# A nanobody against a sigma-70 region 4 protein

The target is an RNA polymerase sigma factor 70 region 4 type 2 domain-containing protein from unclassified Chloroflexota.

Target sequence: MSAYVREAYRLTDRDLVRAAQAGDEHALDALLRALADELLPLASALAGASADADVLVGDTLSRVYERLTDLREPGAASGWARRVLVRRFIDGRRWSLRRPTYRLDAVTVAAELGTRPELIDLRDAVRDLRREDRALLVLHYWQGLSIAECARELGVPDGTAKSRLAKALERLRRRLGEADR

Starting nanobody, numbered sequentially along the chain: DVQLVESGGGLVQPGGSLRLSCAASGRTFVIYRMGWFRQAPGKEREFVVAISLTTTYNDAVSLEGRFTISRDNAKNTVYLQINSLRPEDTAVYYCASGFIARIRRPGVPGEYEYWGQGTLVTVSS

The predicted pose of the binder on its target:
Amino acid sequence: MSAYVREAYRLTDRDLVRAAQAGDEHALDALLRALADELLPLASALAGASADADVLVGDTLSRVYERLTDLREPGAASGWARRVLVRRFIDGRRWSLRRPTYRLDAVTVAAELGTRPELIDLRDAVRDLRREDRALLVLHYWQGLSIAECARELGVPDGTAKSRLAKALERLRRRLGEADR
Amino acid sequence: DVQLVESGGGLVQPGGSLRLSCAASGRTFVIYRMGWFRQAPGKEREFVVAISLTTTYNDAVSLEGRFTISRDNAKNTVYLQINSLRPEDTAVYYCASGFIARIRRPGVPGEYEYWGQGTLVTVSS
């Protein structure tokens, strides 16, 4: 996302957040739509299946909806929503394993990653990682968070985040080497 | 506090097409899954199709691709396009909704919290 587009969104975000906190339902709807657009790529990278990504975003937005008046800094809404999403994803392994998803055909967004074979192999390899490792990789490499920032998001010491990242990269490297055969 | 209003039903000839609309009001549309169900006389309510943020849920094989869902978030409206209508498509069509996070099985009516009044589609034989 270009710096121009991000700056325009940021100005709108603050105004939308303030209006939404004050009870403006139109502002709340616009805010939740903007957050959905922002969160969906992250959720897709974390959850893999589009149906699971939709549920993860929906759950996150429901919590934002319930707690928006608790947000002290309007400019922090995006970061806060991302933190909620990541925590819900990590806690949500009982959802994926024990929650049947009724999905017969995904006329899903093929425009995401589905048309590039090398990205498919990477996506599959990342999907096979443990949830905590996958979250760490996505936060660091896709969202651009430093190791210290990742540690705070995950609620672990910096050293733990660093060692987990190193292990996750080694597992990923091995999987991609096998897929290249 | 979500209200759903279906429209667009009517009498059509076999092979024809129909576009149903479901206007949602009340709470924000974006965090709700929207689904279409239908109920023929004397039968149980049947799942047709549902849509969430980006994902569509349907049984494309049994419906033969004749049913297409779309949504207009700006108008809080979902549409059901029905093509190649057959007499067995005659039913009352219902719009249903609920939080995306609460609807784990989009084909199960009991998981949807809000329902419209229905709109009748009659396909003459």
């Amino acid at each position: 996302m270009s710096a121009y587009v991000r700056e325009a969104y940021r100005l709108t975000d603050r105004d939308l957040v303030r209006a939404a906190q004050a009870g403006d339902e139109h502002a709340l709807d616009a805010l939740l739509r903007a957050l959905a657009d922002e969160l969906l790529p992250l959720a897709s990278a974390l959850a893999g299946a589009s149906a699971d990504a939709d549920v993860l975003v929906g759950d996150t937005l429901s919590r934002v909806y319930e707690r928006l008046t608790d947000l002290r800094e309007p400019g922090a809404a995006s970061g806060w929503a991302r933190r909620v999403l990541v925590r819900r994803f990590i806690d949500g392994r009982r959802w994926s394993l024990r929650r049947p998803t009724y999905r017969l055909d995904a006329v899903t967004v093929a425009a995401e990653l589905g048309t590039r074979p090398e990205l498919i192999d990477l996506r599959d390899a990342v999907r096979d990682l443990r949830r905590e490792d996958r979250a760490l990789l996505v936060l660091h490499y896709w969202q651009g968070l430093s190791i210290a920032e990742c540690a705070r998001e995950l609620g672990v010491p910096d050293g733990t985040a660093k060692s987990r990242l190193a292990k996750a990269l080694e597992r990923l490297r091995r999987r991609l080497g096998e897929a290249d055969r | 506090d979500v209200q759903l209003v279906e429209s667009g039903g009517g009498l059509v000839q076999p092979g024809g097409s129909l576009r149903l609309s479901c206007a949602a009001s009340g709470r924000t549309f974006v965090i709700y899954r929207m689904g279409w169900f239908r109920q023929a006389p004397g039968k149980e309510r049947e799942f047709v199709v549902a849509i969430s943020l980006t994902t569509t849920y349907n049984d494309a094989v049994s419906l033969e691709g004749r049913f297409t869902i779309s949504r207009d978030n700006a108008k809080n409206t979902v549409y059901l396009q029905i093509n190649s209508l057959r007499p067995e498509d005659t039913a009352v069509y219902y719009c249903a909704s609920g939080f995306i996070a609460r609807i784990r099985r989009p084909g199960v009516p009991g998981e949807y919290e809000y329902w419209g009044q229905g709109t009748l589609v009659t396909v003459s034989s």

All structures and outcomes here are computed predictions, with nothing measured in a laboratory.

## CDR1, CDR2 and the target helices

Trial 1 is I31→L + T54→S. In the starting binder, I31 rests on target L61, and T54 hydrogen-bonds to target D54 through both backbone and side chain. Should these changes be adopted, the target is predicted to be held more tightly, and they become the baseline. Binder L31 reaches target L32 as well as L61, while S54 keeps both bonds. Leucine's shape may suit this hydrophobic patch, though neither change is tested alone.

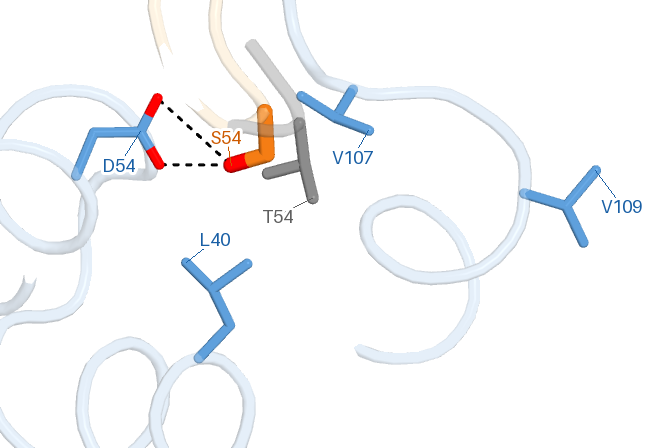
Binder T54→S, with the old side chain in gray, the new one in orange, and target L40, D54, V107 and V109 in blue. These views use one predicted model apiece and draw its polar contacts as dashes; the text counts only contacts that most of the models share.

Trial 2, S54→T + Y57→F, restores the threonine facing target D54 and alters a tyrosine lying against target A51, L97, Y102 and L104. With this pair, the modelled association seems to deteriorate, so the baseline stays. The bonds to target D54 persist, but binder F57 keeps only target A51 and L104. The tyrosine hydroxyl may help position the ring, although the threonine could also contribute.

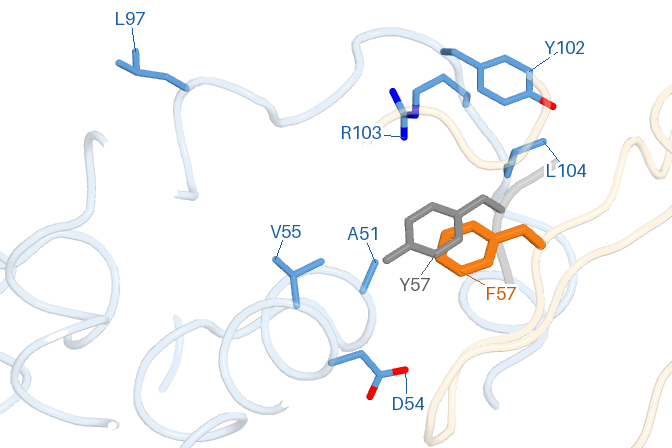
Binder Y57→F near target A51, L97, Y102 and L104.

## CDR3 and its neighbours

Trial 3 is F99→H + R104→P. Binder F99 has no steady contact, while R104 lies on target R94 and W95 and bonds to the nearby backbone. Following these changes, the complex shows improved predicted binding, and both are kept. The binder shifts: H99 hydrogen-bonds to target S62, T55 gains bonds to target S50 and A51, and P104 only grazes the target. Histidine plausibly offers the serine a polar partner that phenylalanine cannot, but its share of the gain is unknown.

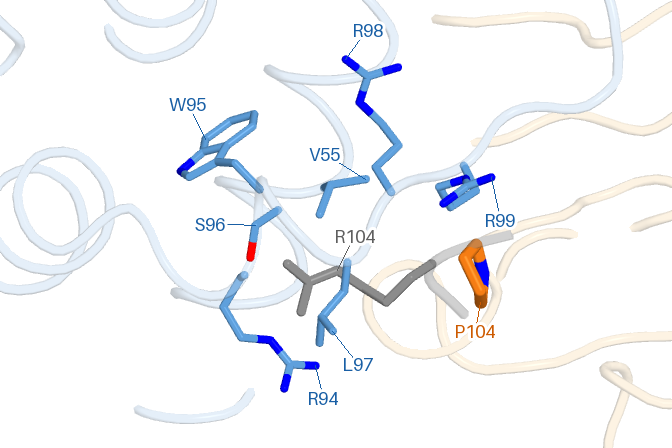
Binder R104→P beside the target stretch from R94 to R99.

Trial 4 is R33→L + A101→M. Binder R33 just brushes target V55, and A101 sits on target D59. This variant of the baseline is a stronger predicted binder and is carried forward. In a shifted pose, binder M101 covers target V55 and D59, L53 gains target A36, and L33 has no steady contact. Methionine's longer nonpolar chain may bury more surface, though removing the arginine could matter too.

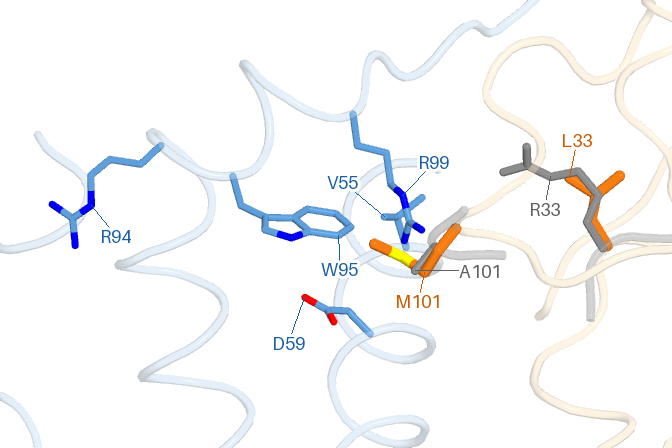
Binder A101→M + R33→L with target V55, D59 and W95.

## CDR2 hydrogen bonds and CDR1 packing

Trial 5 is T55→S + T56→K. Binder T55 bonds to target S50, A51 and D54, and T56 pairs backbone to backbone with target V107. Should the pair be adopted, the target is expected to be held more weakly, so it is set aside. Binder S55 preserves its bonds, but K56 loses the backbone pairing. Threonine favors extended backbones, which may explain the difference.

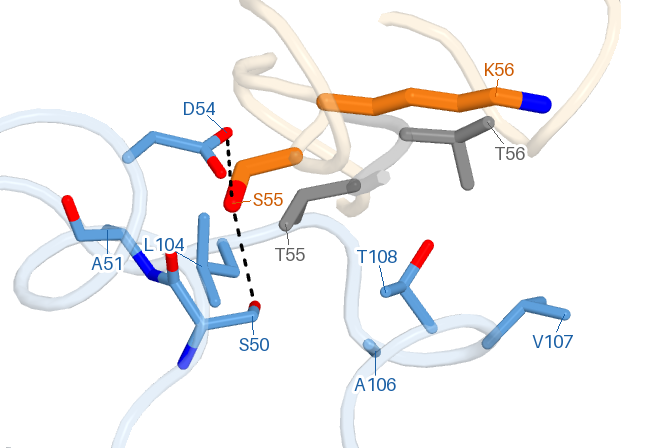
Binder T55→S + T56→K with target S50, A51, D54 and V107.

Trial 6 is V30→P + L31→S. Binder V30 touches target L32 and R33, and L31 touches target G58 and L61. With these changes, the computed association seems to deteriorate sharply, and neither is kept. The binder moves, P30 retains only target R33, S31 has no steady partner, and T28 loses target D29 and L32. Serine is probably too small and polar for this patch, and proline may distort the loop.

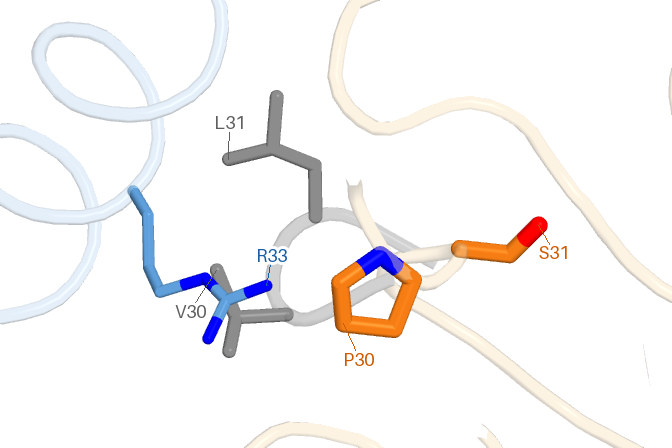
Binder V30→P + L31→S near target R33, with the old binder laid onto the new pose.

## Binder positions 104 and 105, paired with the other loops

Trial 7 is G26→H + P104→A. Binder G26 skims target D29, and P104 rests on target P100. Following the changes, predicted binding is essentially unchanged, and the baseline stands. Binder H26 still only skims target D29, and A104 lightly touches target R99 and P100. Both positions appear peripheral.

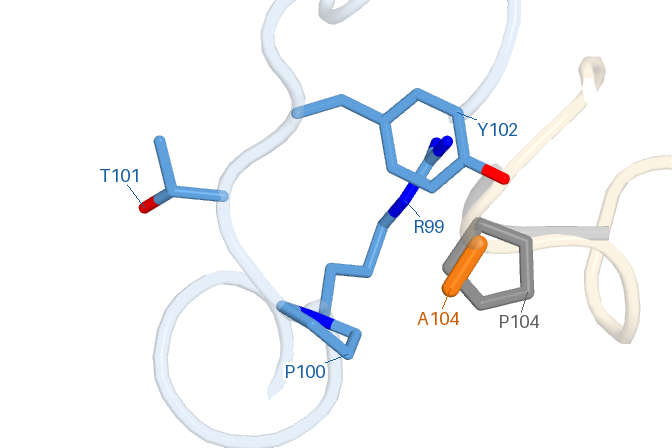
Binder P104→A beside target R99, P100 and Y102.

Trial 8, S52→Y + P104→R, replaces a serine hydrogen-bonded to target D54 and the proline on target P100. The variant is predicted to bind about as well as the baseline and is not adopted. In a new pose, binder Y52 lies on target D54 and G58, and R104 pairs with the backbone of target R98. Binder L53 loses target A36, L40 and its bond to D54, so gains and losses may cancel.

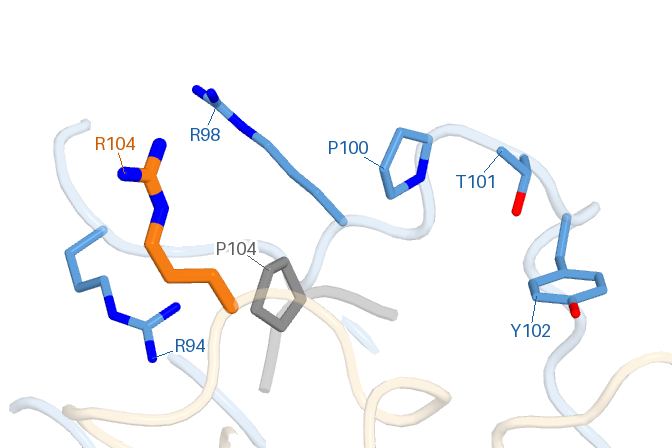
Binder P104→R with target R94, R98 and P100.

Trial 9 is V30→F + P104→Y. The valine sits against target L32 and R33, the proline against target P100. Should both be adopted, the target is predicted to be held far more weakly, so the baseline stays. Binder F30 adds target A36 and L61, and Y104 meets target L97. However, binder T28 loses target D29 and L32, and L53 loses target A36. The phenyl ring may crowd its neighbours: one residue can gain contacts while the whole interface suffers.

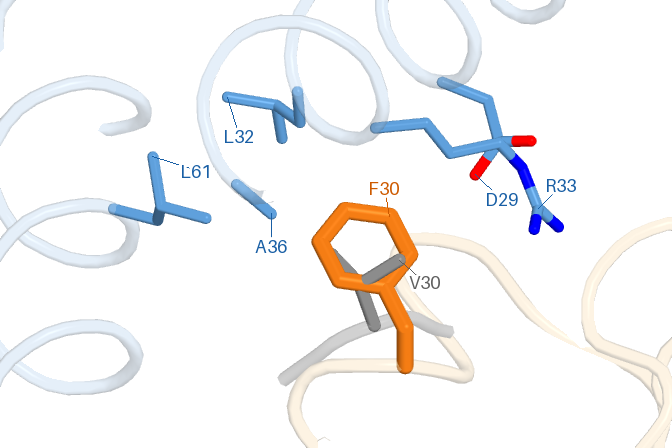
Binder V30→F among target D29, L32, R33, A36 and L61.

Trial 10, S54→T + P104→R, alters another serine bonded to target D54, again with the proline on target P100. With this pair, the modelled association seems to hold, and the baseline is retained. Binder T54 keeps both bonds and adds target L40, while R104 rests on target P100. Either small hydroxyl residue seems acceptable at binder position 54, which points tentatively to the accompanying changes in trials 1 and 2.

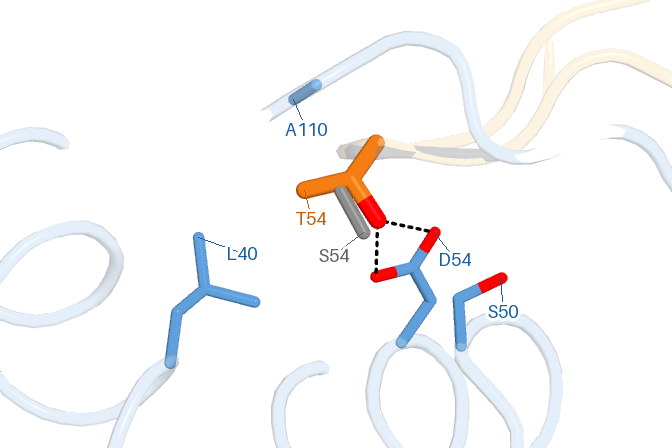
Binder S54→T with target L40, S50 and D54.

Trial 11 is V30→I + P104→M, at the valine touching target L32 and R33 and the proline touching target P100. Following these changes, the complex shows about the same predicted binding, and neither is kept. Binder I30 has the same partners as valine, and M104 meets target R98. Binder position 30 apparently has room for a slightly larger branched side chain.

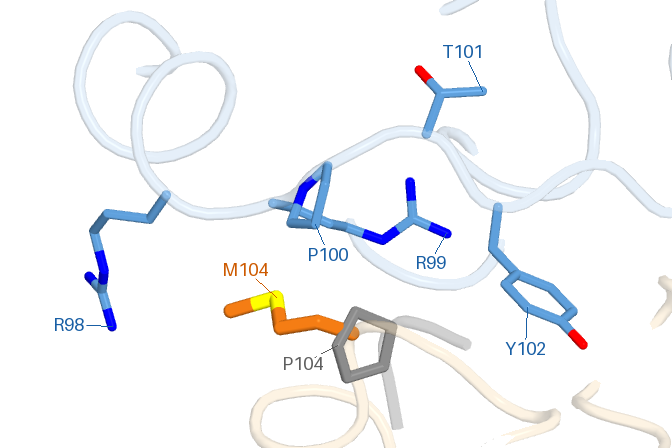
Binder P104→M beside target R98, R99 and P100.

Trial 12 is F29→L + R105→G. Binder F29 makes no steady target contact, while R105 lies on target Y102. This variant is a weaker predicted binder than the baseline and is dropped. Binder L29 also lacks a partner, G105 merely grazes target P100, and R27 stops packing against target E25. Either the lost arginine contact or altered support within CDR1 could be responsible.

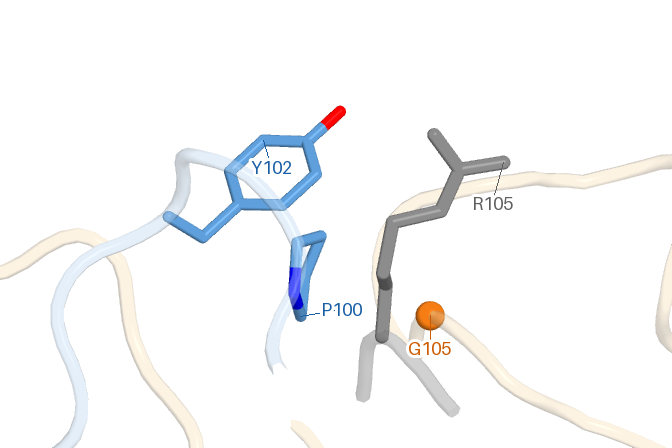
Binder R105→G near target P100 and Y102.

Trial 13, P104→T + R105→G, changes the residues resting on target P100 and Y102. Should it be adopted, the target is expected to be held about equally tightly, so the baseline remains. Neither new residue makes a steady contact, suggesting that this packing is dispensable. That casts suspicion on F29→L in trial 12: the phenylalanine may shape CDR1 from within.

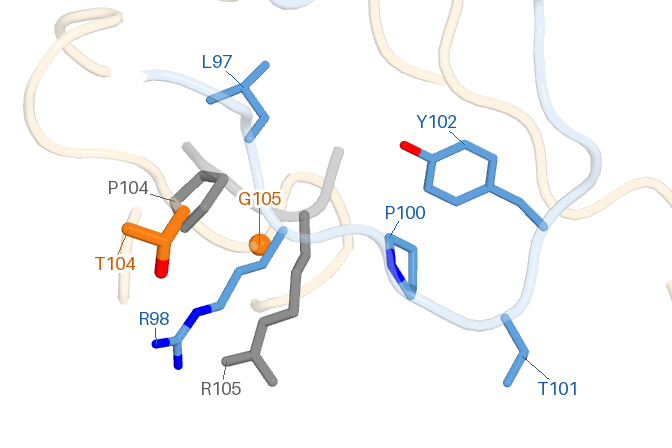
Binder P104→T + R105→G with target R98, P100 and Y102.

## From target E25 to the surface around target D54

Trial 14 is R27→I + T56→Y. Binder R27 forms a salt bridge with target E25 and a hydrogen bond with target Y65, while T56 pairs with the backbone of target V107. With these changes, the computed association seems to deteriorate, and they are discarded. Binder I27 has no steady contact, and Y56 only brushes target L104. Isoleucine cannot replace arginine's polar interactions, but the lost backbone pairing may be costly too.

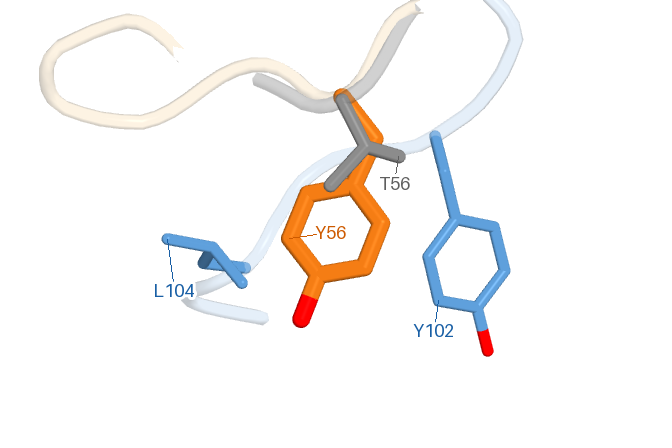
Binder T56→Y near target Y102 and L104, with the old binder laid onto the new pose.

Trial 15 is L53→W + P106→I. Binder L53 nestles among target A36, L40, D54 and V57, its backbone bonded to that aspartate, and P106 lies on target Y102. Following the changes, predicted binding is severely impaired, and the baseline stands. Binder W53 instead meets target R33, A36 and D37, hydrogen-bonding to the last, while I106 hardly reaches target Y102. Tryptophan is probably too large for the leucine's niche, though the CDR3 change may add to the loss.

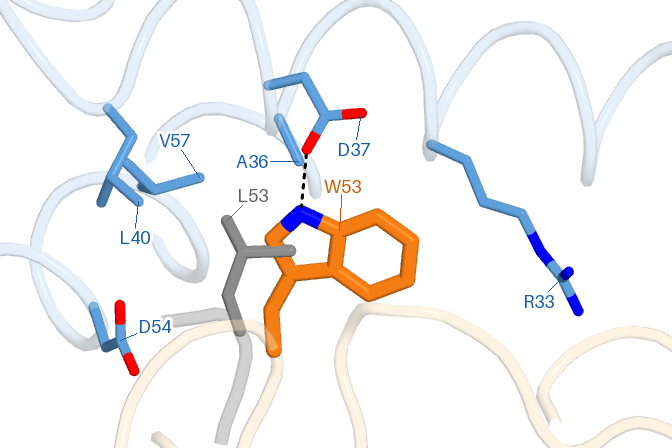
Binder L53→W among target A36, D37, L40, D54 and V57.

Trial 16, L53→N + M101→Q, replaces the same leucine and the methionine covering target V55 and D59. The variant is a far weaker predicted binder than the baseline and is not kept. As the binder shifts, N53 only skims target A36 and D37, and S54 and T55 each lose hydrogen bonding. Binder Q101 bonds to target S62 and touches W95. These amides seem unable to make up for the lost nonpolar packing.

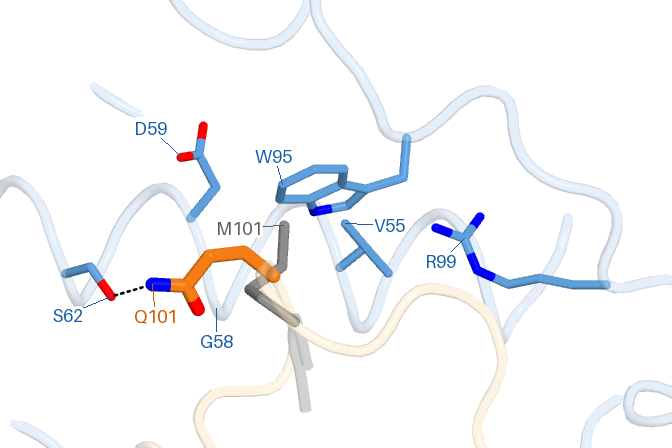
Binder M101→Q with target V55, D59, S62 and W95.

Trial 17 is L31→N + L53→F. The first leucine touches target G58 and L61, the second target A36, L40, D54 and V57. Should these changes be adopted, the target is predicted to be held much more weakly, so they are rejected. The pose moves, and binder N31 has no steady contact. Binder F53 keeps most partners, trading target L40 for L61. A polar residue at binder position 31 is a plausible cause, as in trial 6, but the ring's bulk may also count.

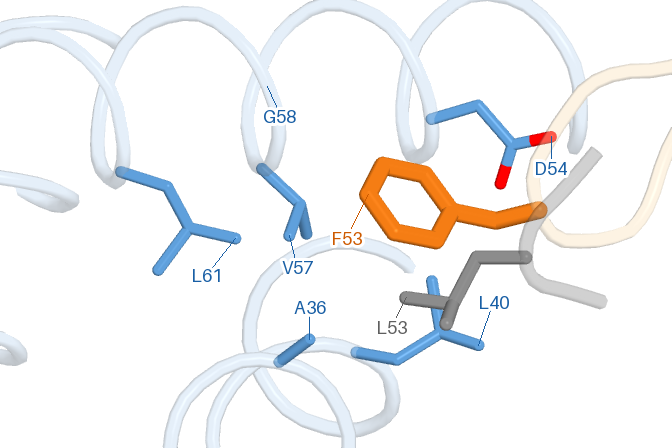
Binder L53→F among target A36, L40, D54, V57 and L61.

## The whole interface

The best design is the baseline from trial 4, carrying I31→L + R33→L + T54→S + F99→H + A101→M + R104→P. It is predicted to bind far better than the start, with moderate confidence in the modelled interface.

Final sequence: DVQLVESGGGLVQPGGSLRLSCAASGRTFVLYLMGWFRQAPGKEREFVVAISLSTTYNDAVSLEGRFTISRDNAKNTVYLQINSLRPEDTAVYYCASGHIMRIPRPGVPGEYEYWGQGTLVTVSS

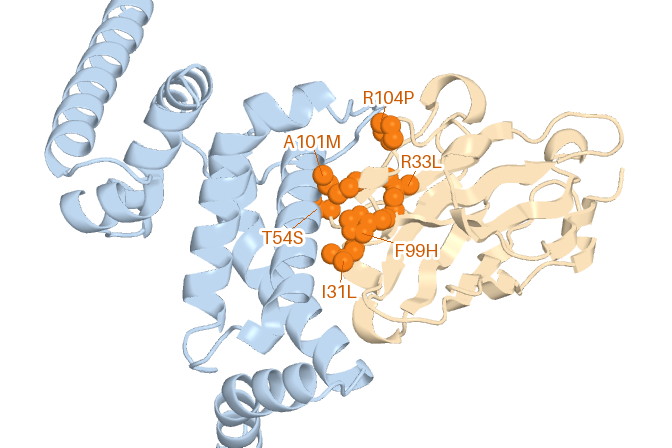
The final complex, with the target in pale blue, the binder in pale orange, and side chains that differ from the start as orange spheres.

The predictions favor medium-sized aliphatic side chains against the target helices: valine or isoleucine at binder position 30, and leucine at 31 and 53. Around target D54 they favor small hydroxyl residues, with serine or threonine at binder position 54 and threonine at 55. Binder T56 pairs with the backbone of target V107, and binder R27 complements target E25. In CDR3, the favored design offers H99 to target S62 and M101 to target V55 and D59, while binder position 104 accepts many side chains.

Because the changes come in pairs, these individual preferences remain inferences. The predictions argue against proline or an aromatic ring at binder position 30, polar residues at 31, and aromatic or polar residues at 53. They also favor preserving binder R27, F29, T56 and Y57, even though F29 has no steady contact with the target.